# Design review: a nanobody against CzrA

The target was CzrA, a helix-turn-helix transcriptional repressor from Limosilactobacillus, possibly represented here by a single domain. The site was a largely helical surface formed from the chain's N-terminal, middle and C-terminal regions. All structures and binding effects below were computed, so they are plausible estimates and not measurements.

Target sequence: MLSNEKRIRILYLLENHSFNVSELSEQLELPQPSVSHQLALLRQYQLVQAHRDGKQIFYTLDDPHIIEVLNDMLAHVQHTMNHRDHWNHQI

Starting nanobody: QVQLQESGGGLVEAGGSLRLSCLGSGLILLIIDTGWFRQAPGKEREFVASISSSDGSTNYADSVKGRFTISRDNAKNTVYLQMSSLKPEDTAVYYCAGAFGGIIIVWGQGTQVTVSS

A model of the two together, with the target as the first chain:
């Protein structure tokens, strides 16, 4: 799974829930170090927030509007796939 | 909506430098690959440079290697094309493009670069 795909899936899982790294790792079927690395990037770019609860850290979306942007992007990708406008295919 | 806006085009002397900017939505740098294309009058649009959202790896067309550098500033949600040692044959409209899964999903409106001799 490409790193941008991992980041997209993390963002969608956080849409309606908070999760710690262990829970995200279980849901994504990815090693905890991989998930933790992606969360660090998402936090650096201010797309998620980290919250400390004792020894555990859980994550939430910083701005839920990110989900609307993702939905629009993915809908556009689906539409474009039917019209074959590809990275390696010059217009 | 995913939108790209280019800026930084203009007139520059041969041998000069110019930096183009591509401003995107908050998702652009983490989720989609970003690239620069250019189109000279009467020619087909051609690839110039790209940067991967996955690992930050870059690719360049042979005609610009060593002269152009693509980079990104995540805090500003901007991808740059630093152009150096410019030649008259670099004259073109430069387009920023965004892609996901190898599929181009968005084009900017373009910015004119003119290199005078």
């Amino acid at each position: 799974m490409l790193s941008n795909e991992k980041r997209i899936r993390i963002l969608y899982l956080l849409e309606n829930h908070s999760f710690n790294v262990s829970e995200l790792s279980e849901q994504l079927e990815l090693p905890q170090p991989s998930v933790s690395h992606q969360l660090a990037l998402l936090r650096q770019y201010q797309l998620v927030q980290a919250h400390r609860d004792g020894k555990q850290i859980f994550y939430t979306l910083d701005d839920p509007h990110i989900i609307e942007v993702l939905n629009d992007m993915l809908a556009h990708v689906q539409h474009t796939m039917n019209h074959r406008d590809h990275w390696n295919h010059q217009i | 909506q995913v939108q790209l806006q280019e800026s930084g085009g203009g007139l520059v002397e041969a041998g000069g430098s110019l930096r183009l900017s591509c401003l995107g939505s908050g998702l652009i740098l983490l989720i989609i690959d970003t690239g620069w294309f250019r189109q000279a009058p009467g020619k087909e649009r051609e690839f110039v440079a790209s940067i991967s959202s996955s690992d930050g790896s870059t690719n360049y067309a042979d005609s610009v290697k060593g002269r152009f550098t693509i980079s990104r500033d995540n805090a500003k949600n901007t991808v740059y094309l630093q152009m150096s040692s410019l030649k008259p044959e670099d004259t073109a409209v430069y387009y920023c493009a965004g892609a996901f899964g190898g599929i181009i999903i968005v084009w900017g409106q373009g910015t004119q670069v003119t290199v005078s001799s």

Both chains are numbered sequentially, without an antibody numbering scheme. Initially, the binder's CDR1 lay against target R7, I8, Y45 and I66, and CDR2 met target S3, N4 and R7. CDR3 followed the helix carrying target H76, V77 and T80 to the tail around W87. Each mutant was made from, and compared with, the working design, meaning the best so far. All mutations were in the binder.

## CDR1 and CDR3 along the helices and tail

Per the model, binding after L30Y+G98I moved downward. CDR1's L30 had rested against target R7 and Y45, hydrogen bonding to R7 through its backbone, while CDR3's G98 only grazed target W87. The mutant had no reliable pose. Both replacements added bulk, so crowding was a possible cause.

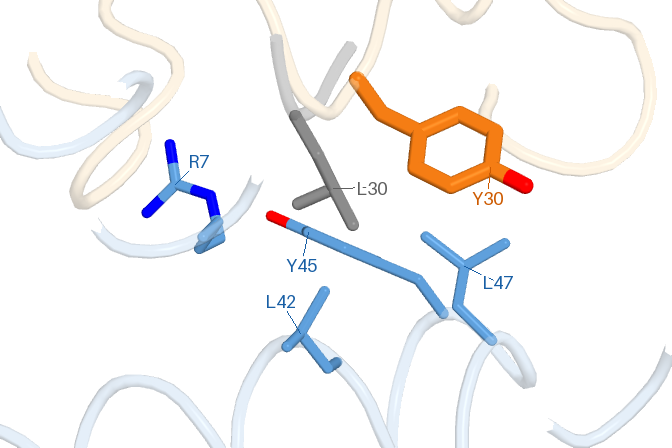
L30Y beside target R7, L42, Y45 and L47, with the old side chain gray, the new one orange and target residues blue. Each close-up shows one of several predicted models, with close polar atoms joined by dashes; a bond that most other predictions lack is treated as absent in the text.

With S50D+I103P, the binder was predicted to rank below the working design. CDR2's S50 had touched target W87, and CDR3's I103 had covered target T80, M81 and H86. The model could not place this mutant with confidence. A charge beside tryptophan may have been costly, as may proline's backbone restriction and shorter reach.

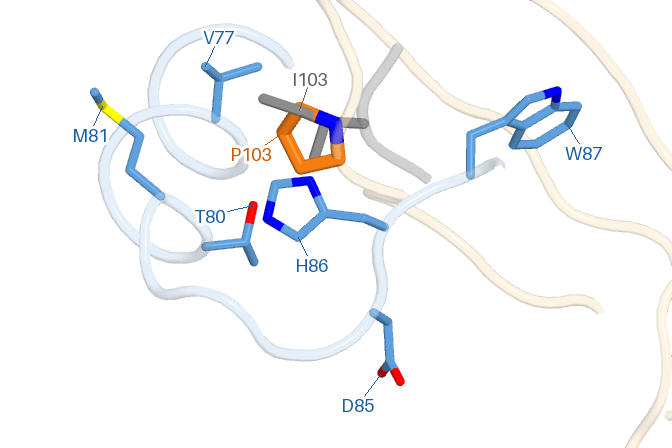
I103P with target V77, T80, M81 and H86.

I31H+T34A, both in CDR1, lowered the predicted affinity. I31 had lain against target I8 and M73, with a backbone hydrogen bond to target N4, whereas T34 had scarcely reached target W87. No dependable pose emerged. A polar histidine ring may have suited those hydrophobic neighbors poorly, although T34A could also have contributed.

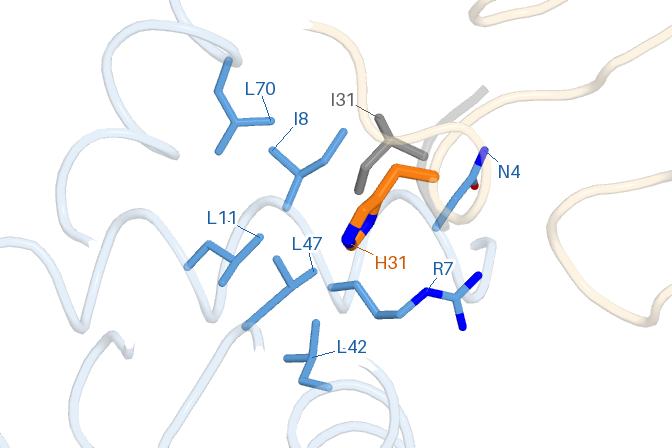
I31H, laid onto the earlier design's pose, with target N4, R7, I8 and L11.

Predicted binding fell after I104M+I105S in CDR3. I104 had contacted target H86 and W87 and formed a backbone hydrogen bond with D85. I105 had covered target H76 and V77, its backbone bonding to H76. The new pose was uncertain, but serine would offer that helix much less nonpolar surface.

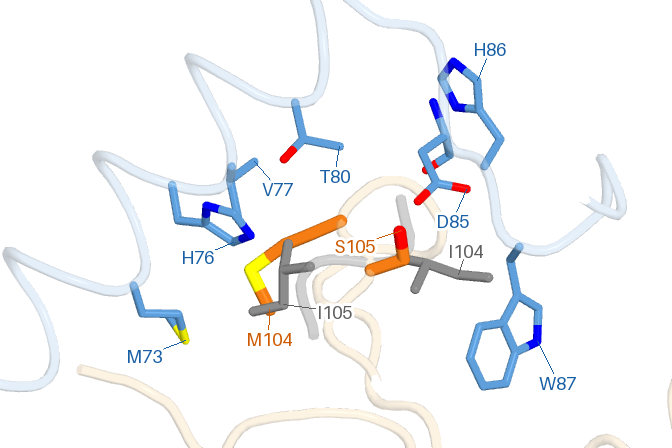
I104M+I105S, laid onto the earlier design's pose, with target H76, V77, D85 and W87.

## CDR1 around target Y45 and L47

With G26S+L30V, the binder was expected to rank above the working design. S26 reached target Y45, where glycine had made no steady contact, and the smaller V30 kept leucine's contacts with target R7 and Y45. Binder I31 also gained R7, while contacts with target H86 and W87 were lost. A better-seated CDR1 may have outweighed those losses at the tail. This mutant became the working design.

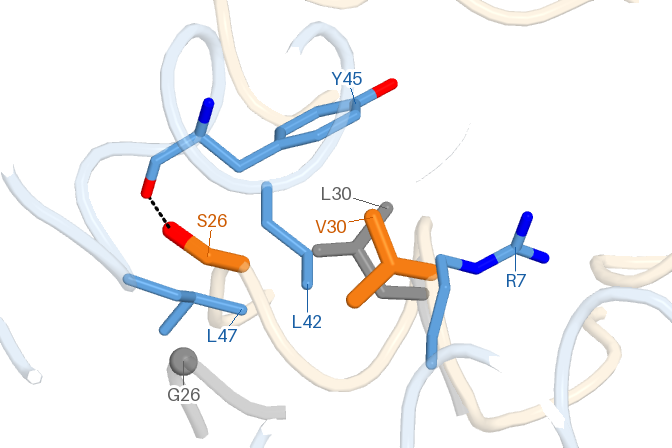
L30V and G26S with target R7, L42, Y45 and L47.

L27F+I31L+S54G+G102R was predicted to reduce affinity. The pose shifted, and F27 kept target I66 while trading L70 for L47 and V69. L31 retained target N4 and M73 but lost R7 and I8, and CDR2's G54 gave up serine's hydrogen bond to the target S3 backbone. CDR3's R102 reached target W87 and I91, but these tail contacts apparently did not compensate.

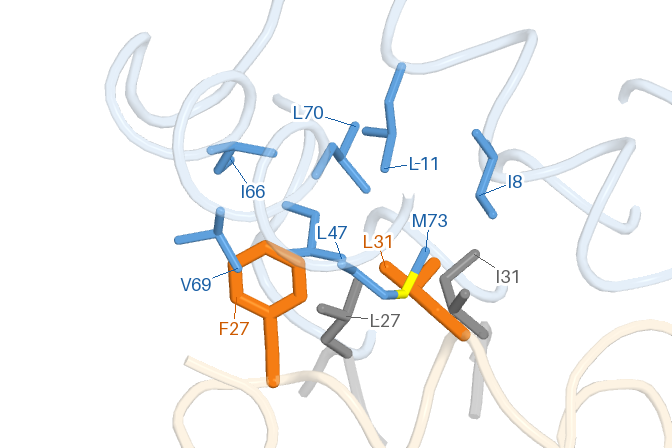
I31L and L27F with target I8, L47, I66, V69 and M73.

Modelled binding dropped sharply after L27E+I31V+S54L+I105V, and no trustworthy pose remained. Glutamate put a charge where L27 had met hydrophobic target I66 and L70. The valines shortened side chains that had reached target R7, I8 and M73 (I31) or M73 and H76 (I105). Leucine could not reproduce S54's side-chain bond to target S3. Any of these could have mattered.

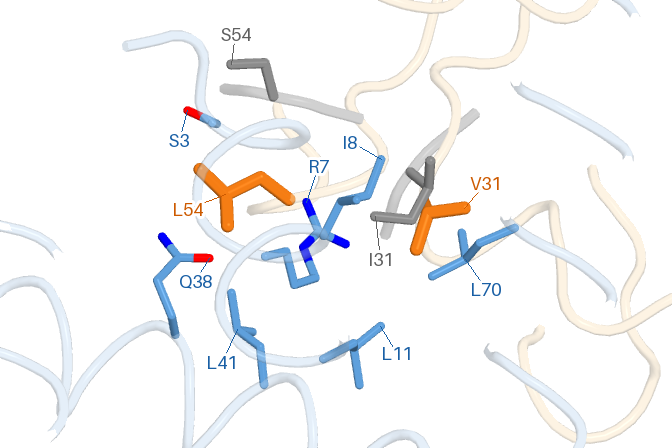
I31V and S54L with target S3, R7, I8 and L11.

With I32P+G35L in CDR1, the binder was predicted to rank far below the working design. I32 had leaned on target M73, and G35 had no steady target contact. The mutant's placement was unresolved. Proline may have distorted the loop, or leucine may have crowded the nanobody's own fold.

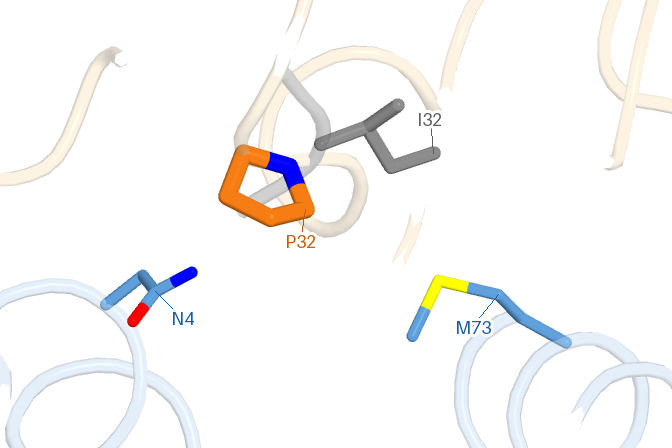
I32P, laid onto the earlier design's pose, with target N4 and M73.

L27N+V30I+S53A+A97N boosted the computed affinity. Position 27 left target I66 and L70 for Y45 and L47, where asparagine hydrogen bonded to the Y45 backbone. The longer I30 added target L47 to valine's contacts. CDR2's A53 replaced a hydrogen bond to target N4 with packing and kept its backbone bond to R7. Position 97 made no steady contact before or after.

Binder framework residues R72 and N74 also gained hydrogen bonds, to target Y45 and Q44 respectively, while L29 and I32 lost packing. The mix of polar bonds and nonpolar packing around target Y45 plausibly helped, and all four mutations were carried forward.

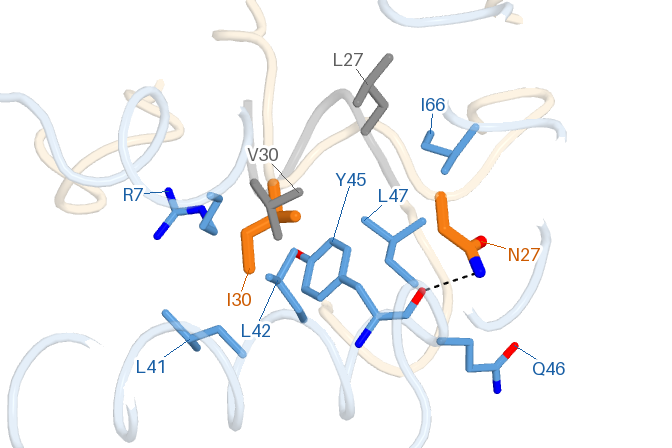
V30I and L27N with target R7, Y45, Q46 and L47.

Per the model, binding after N27S+I32L moved steeply downward. S27 preserved asparagine's contacts with target Y45 and L47, and L32 pressed more fully against target M73. Elsewhere, binder I28 gained target V69, binder I31 lost target R7, and binder R72 lost its bond to target Y45. These modest changes did not explain so large a drop.

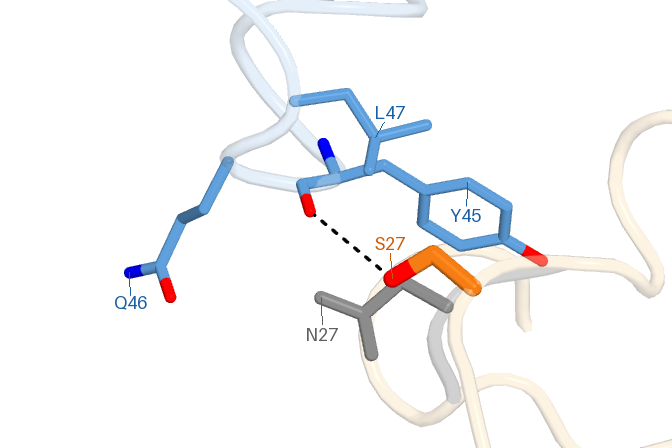
N27S with target Y45, Q46 and L47.

## CDR2 at the N-terminus and CDR3 at target M73 to M81

With S54Q+I105N, the binder was expected to fall well below the working design. S54 had bonded to the target S3 backbone, and I105 had lain on target M73 and H76. No convincing pose was found. Glutamine may have been too long for its place, and asparagine too polar to replace isoleucine.

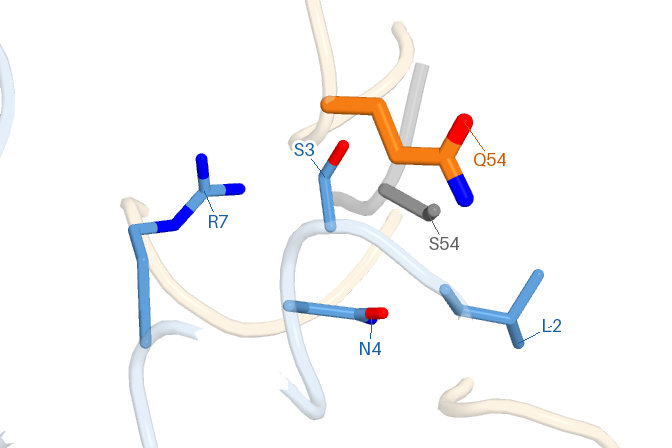
S54Q with target L2, S3, N4 and R7.

L29F+S54A was predicted to raise affinity. A54 exchanged serine's hydrogen bond to target S3 for contact with hydrophobic target L2. CDR1's F29 made no steady contact, where leucine had brushed target Y45. Binder I31 lost target R7, and binder I103 lost target M81. The contacts did not clearly explain the gain, though the serine bond appeared dispensable. Both mutations entered the working design.

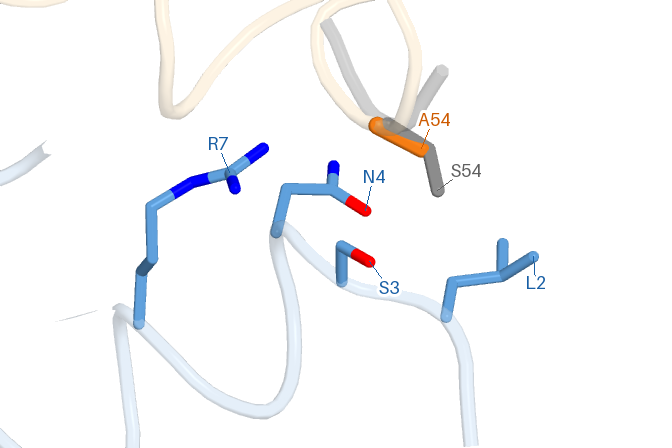
S54A with target L2, S3, N4 and R7.

Predicted binding declined after N27V+I104Q. V27 lost asparagine's bond to the target Y45 backbone and its contact with L47, and only skimmed target M73. Position 104 stayed peripheral, moving from target H76 to T80. Binder I28, I31 and I32 gained contacts, but binder F100 and I105 lost target M73. Valine's inability to make a side-chain hydrogen bond may have unseated this end of CDR1.

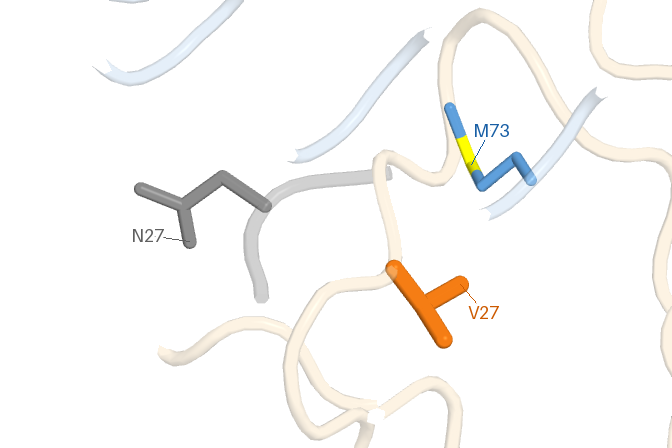
N27V with target M73, the old binder laid onto the new pose.

With S26G+A53V+I103T+I105V, the binder was predicted to rank far below the working design and had no reliable pose. S26 had only grazed target V69, while A53 had sat against target N4 and bonded to R7. I103 had covered target V77 and T80, and I105 target M73 and H76. Shrinking both isoleucines may have loosened CDR3, though a more flexible CDR1 or crowded CDR2 was also possible.

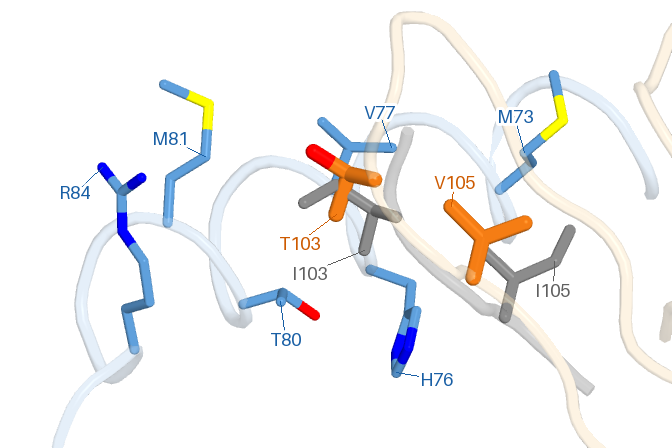
I105V and I103T with target M73, H76, V77 and T80.

I31Y+A54I+I103L+I105V greatly lowered the predicted affinity, and the model settled on no clear pose. Tyrosine added a large ring where I31 had met target I8 and M73, and isoleucine added bulk where A54 had touched target L2. The CDR3 mutations reshaped side chains that had lain along target M73, H76, V77 and T80. Poor steric fit was plausible, but could not be assigned to one position.

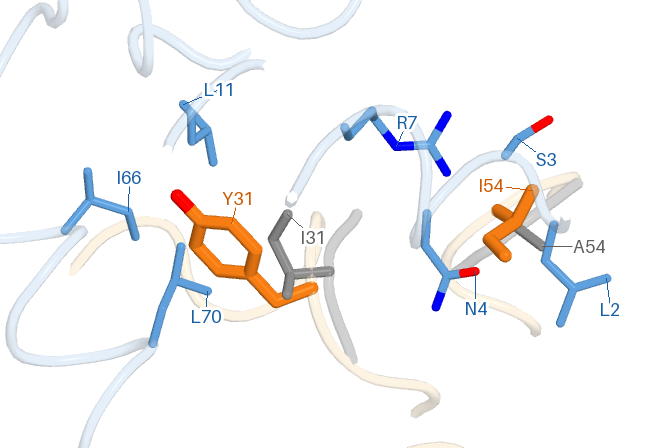
I31Y and A54I, laid onto the earlier design's pose, with target L2, N4, L11 and I66.

## The hydrophobic patch and its flanking contacts

Per the model, binding after I31L+I104D moved upward. L31 kept the backbone bond to target N4 and contact with I8, and exchanged M73 for target L11, L47 and I66. D104 made a backbone hydrogen bond to target H76, which isoleucine had only brushed. Binder I32 and I103 regained target M73 and M81, respectively.

Leucine branches farther from the backbone than isoleucine, which may have suited this hydrophobic patch. However, I31L had also appeared in an earlier losing mutant with a shifted pose, so any benefit seemed to depend on context. Both mutations were kept.

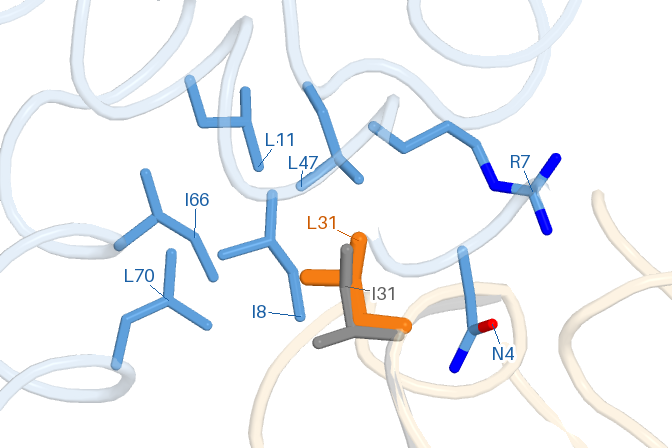
I31L with target N4, I8, L11, L47 and I66.

With A54Y+D104L, the binder was expected to rank far below the working design. A54 and D104 had made backbone hydrogen bonds to target R7 and H76, respectively, and the mutant could not be placed reliably. Such bonds need no particular side chain, but larger hydrophobic groups may have disturbed the loops' positions.

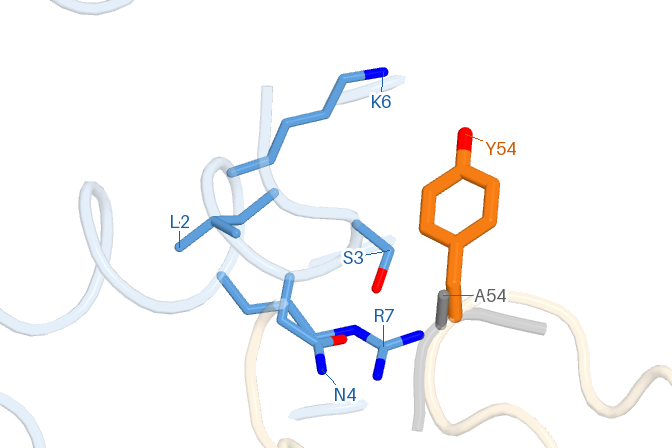
A54Y with target L2, S3, N4 and R7.

A54Y+I103V was predicted to reduce affinity by a wide margin. Y54 kept the backbone bond to target R7 and touched S3, while the shorter V103 held target V77 and T80 but lost M81. Binder N27 gained a bond to the target Q46 backbone. However, binder L31, A53 and D104 lost their links to target I8, N4 and H76, respectively, suggesting a looser fit across all three loops.

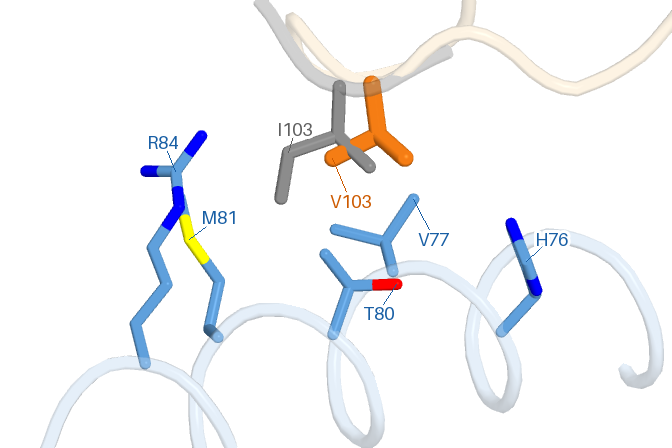
I103V with target V77, T80 and M81.

Modelled binding moved downward after A54V+I103T. V54 touched target L2 but lacked alanine's backbone bond to R7. The smaller, more polar T103 kept target T80 and lost V77 and M81. New contacts from binder N27 and N74 to target Y45 apparently did not offset these losses.

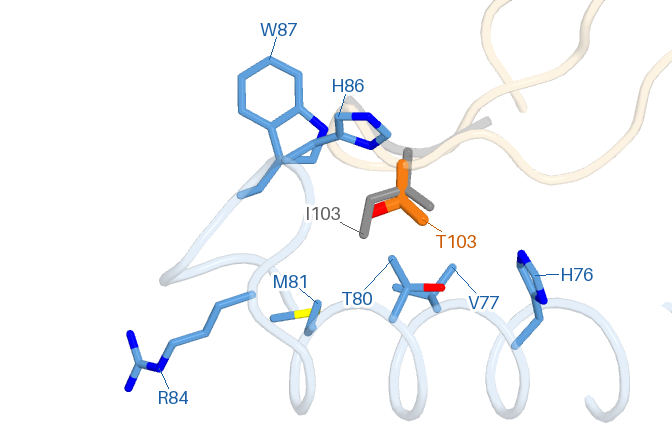
I103T with target V77, T80 and M81.

## What CzrA wanted from a binder

The best design overall was the one completed by I31L+I104D. Relative to the start, it carried G26S+L27N+L29F+L30I+I31L+S53A+S54A+A97N+I104D. It was predicted to bind far better, with a confidently modelled interface.

Final nanobody: QVQLQESGGGLVEAGGSLRLSCLGSSNIFILIDTGWFRQAPGKEREFVASISAADGSTNYADSVKGRFTISRDNAKNTVYLQMSSLKPEDTAVYYCNGAFGGIDIVWGQGTQVTVSS

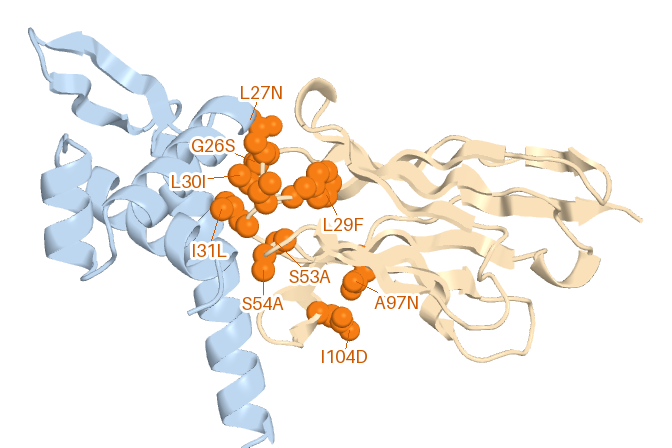
The whole final complex, with the target pale blue, the binder pale orange and side chains that differ from the start shown as orange spheres.

Mutations always came in combination, so each positional preference was an inference. In CDR1, the predictions favored asparagine at 27, bonding to the target Y45 backbone, and isoleucine at 30, against target R7, Y45 and L47. They favored leucine at 31, among target I8, L11, L47 and I66, with binder I32 retained against target M73. In CDR2, they favored small alanines at 53 and 54, whose backbones bonded to target R7.

In CDR3, the predictions favored keeping isoleucine at 103 and 105 to cover target M73, H76, V77, T80 and M81, with aspartate at 104 bonding through its backbone to H76. Binder F100, never mutated, spanned target E5, I8, M73, L74 and V77. Contacts with the target tail around W87 appeared expendable.

The predictions argued against aromatic rings at binder positions 30 and 31, proline at 32 or 103, and anything larger than serine at 54. They also argued against shorter or more polar side chains at 103 and 105, since every mutant that replaced either isoleucine was predicted to bind worse.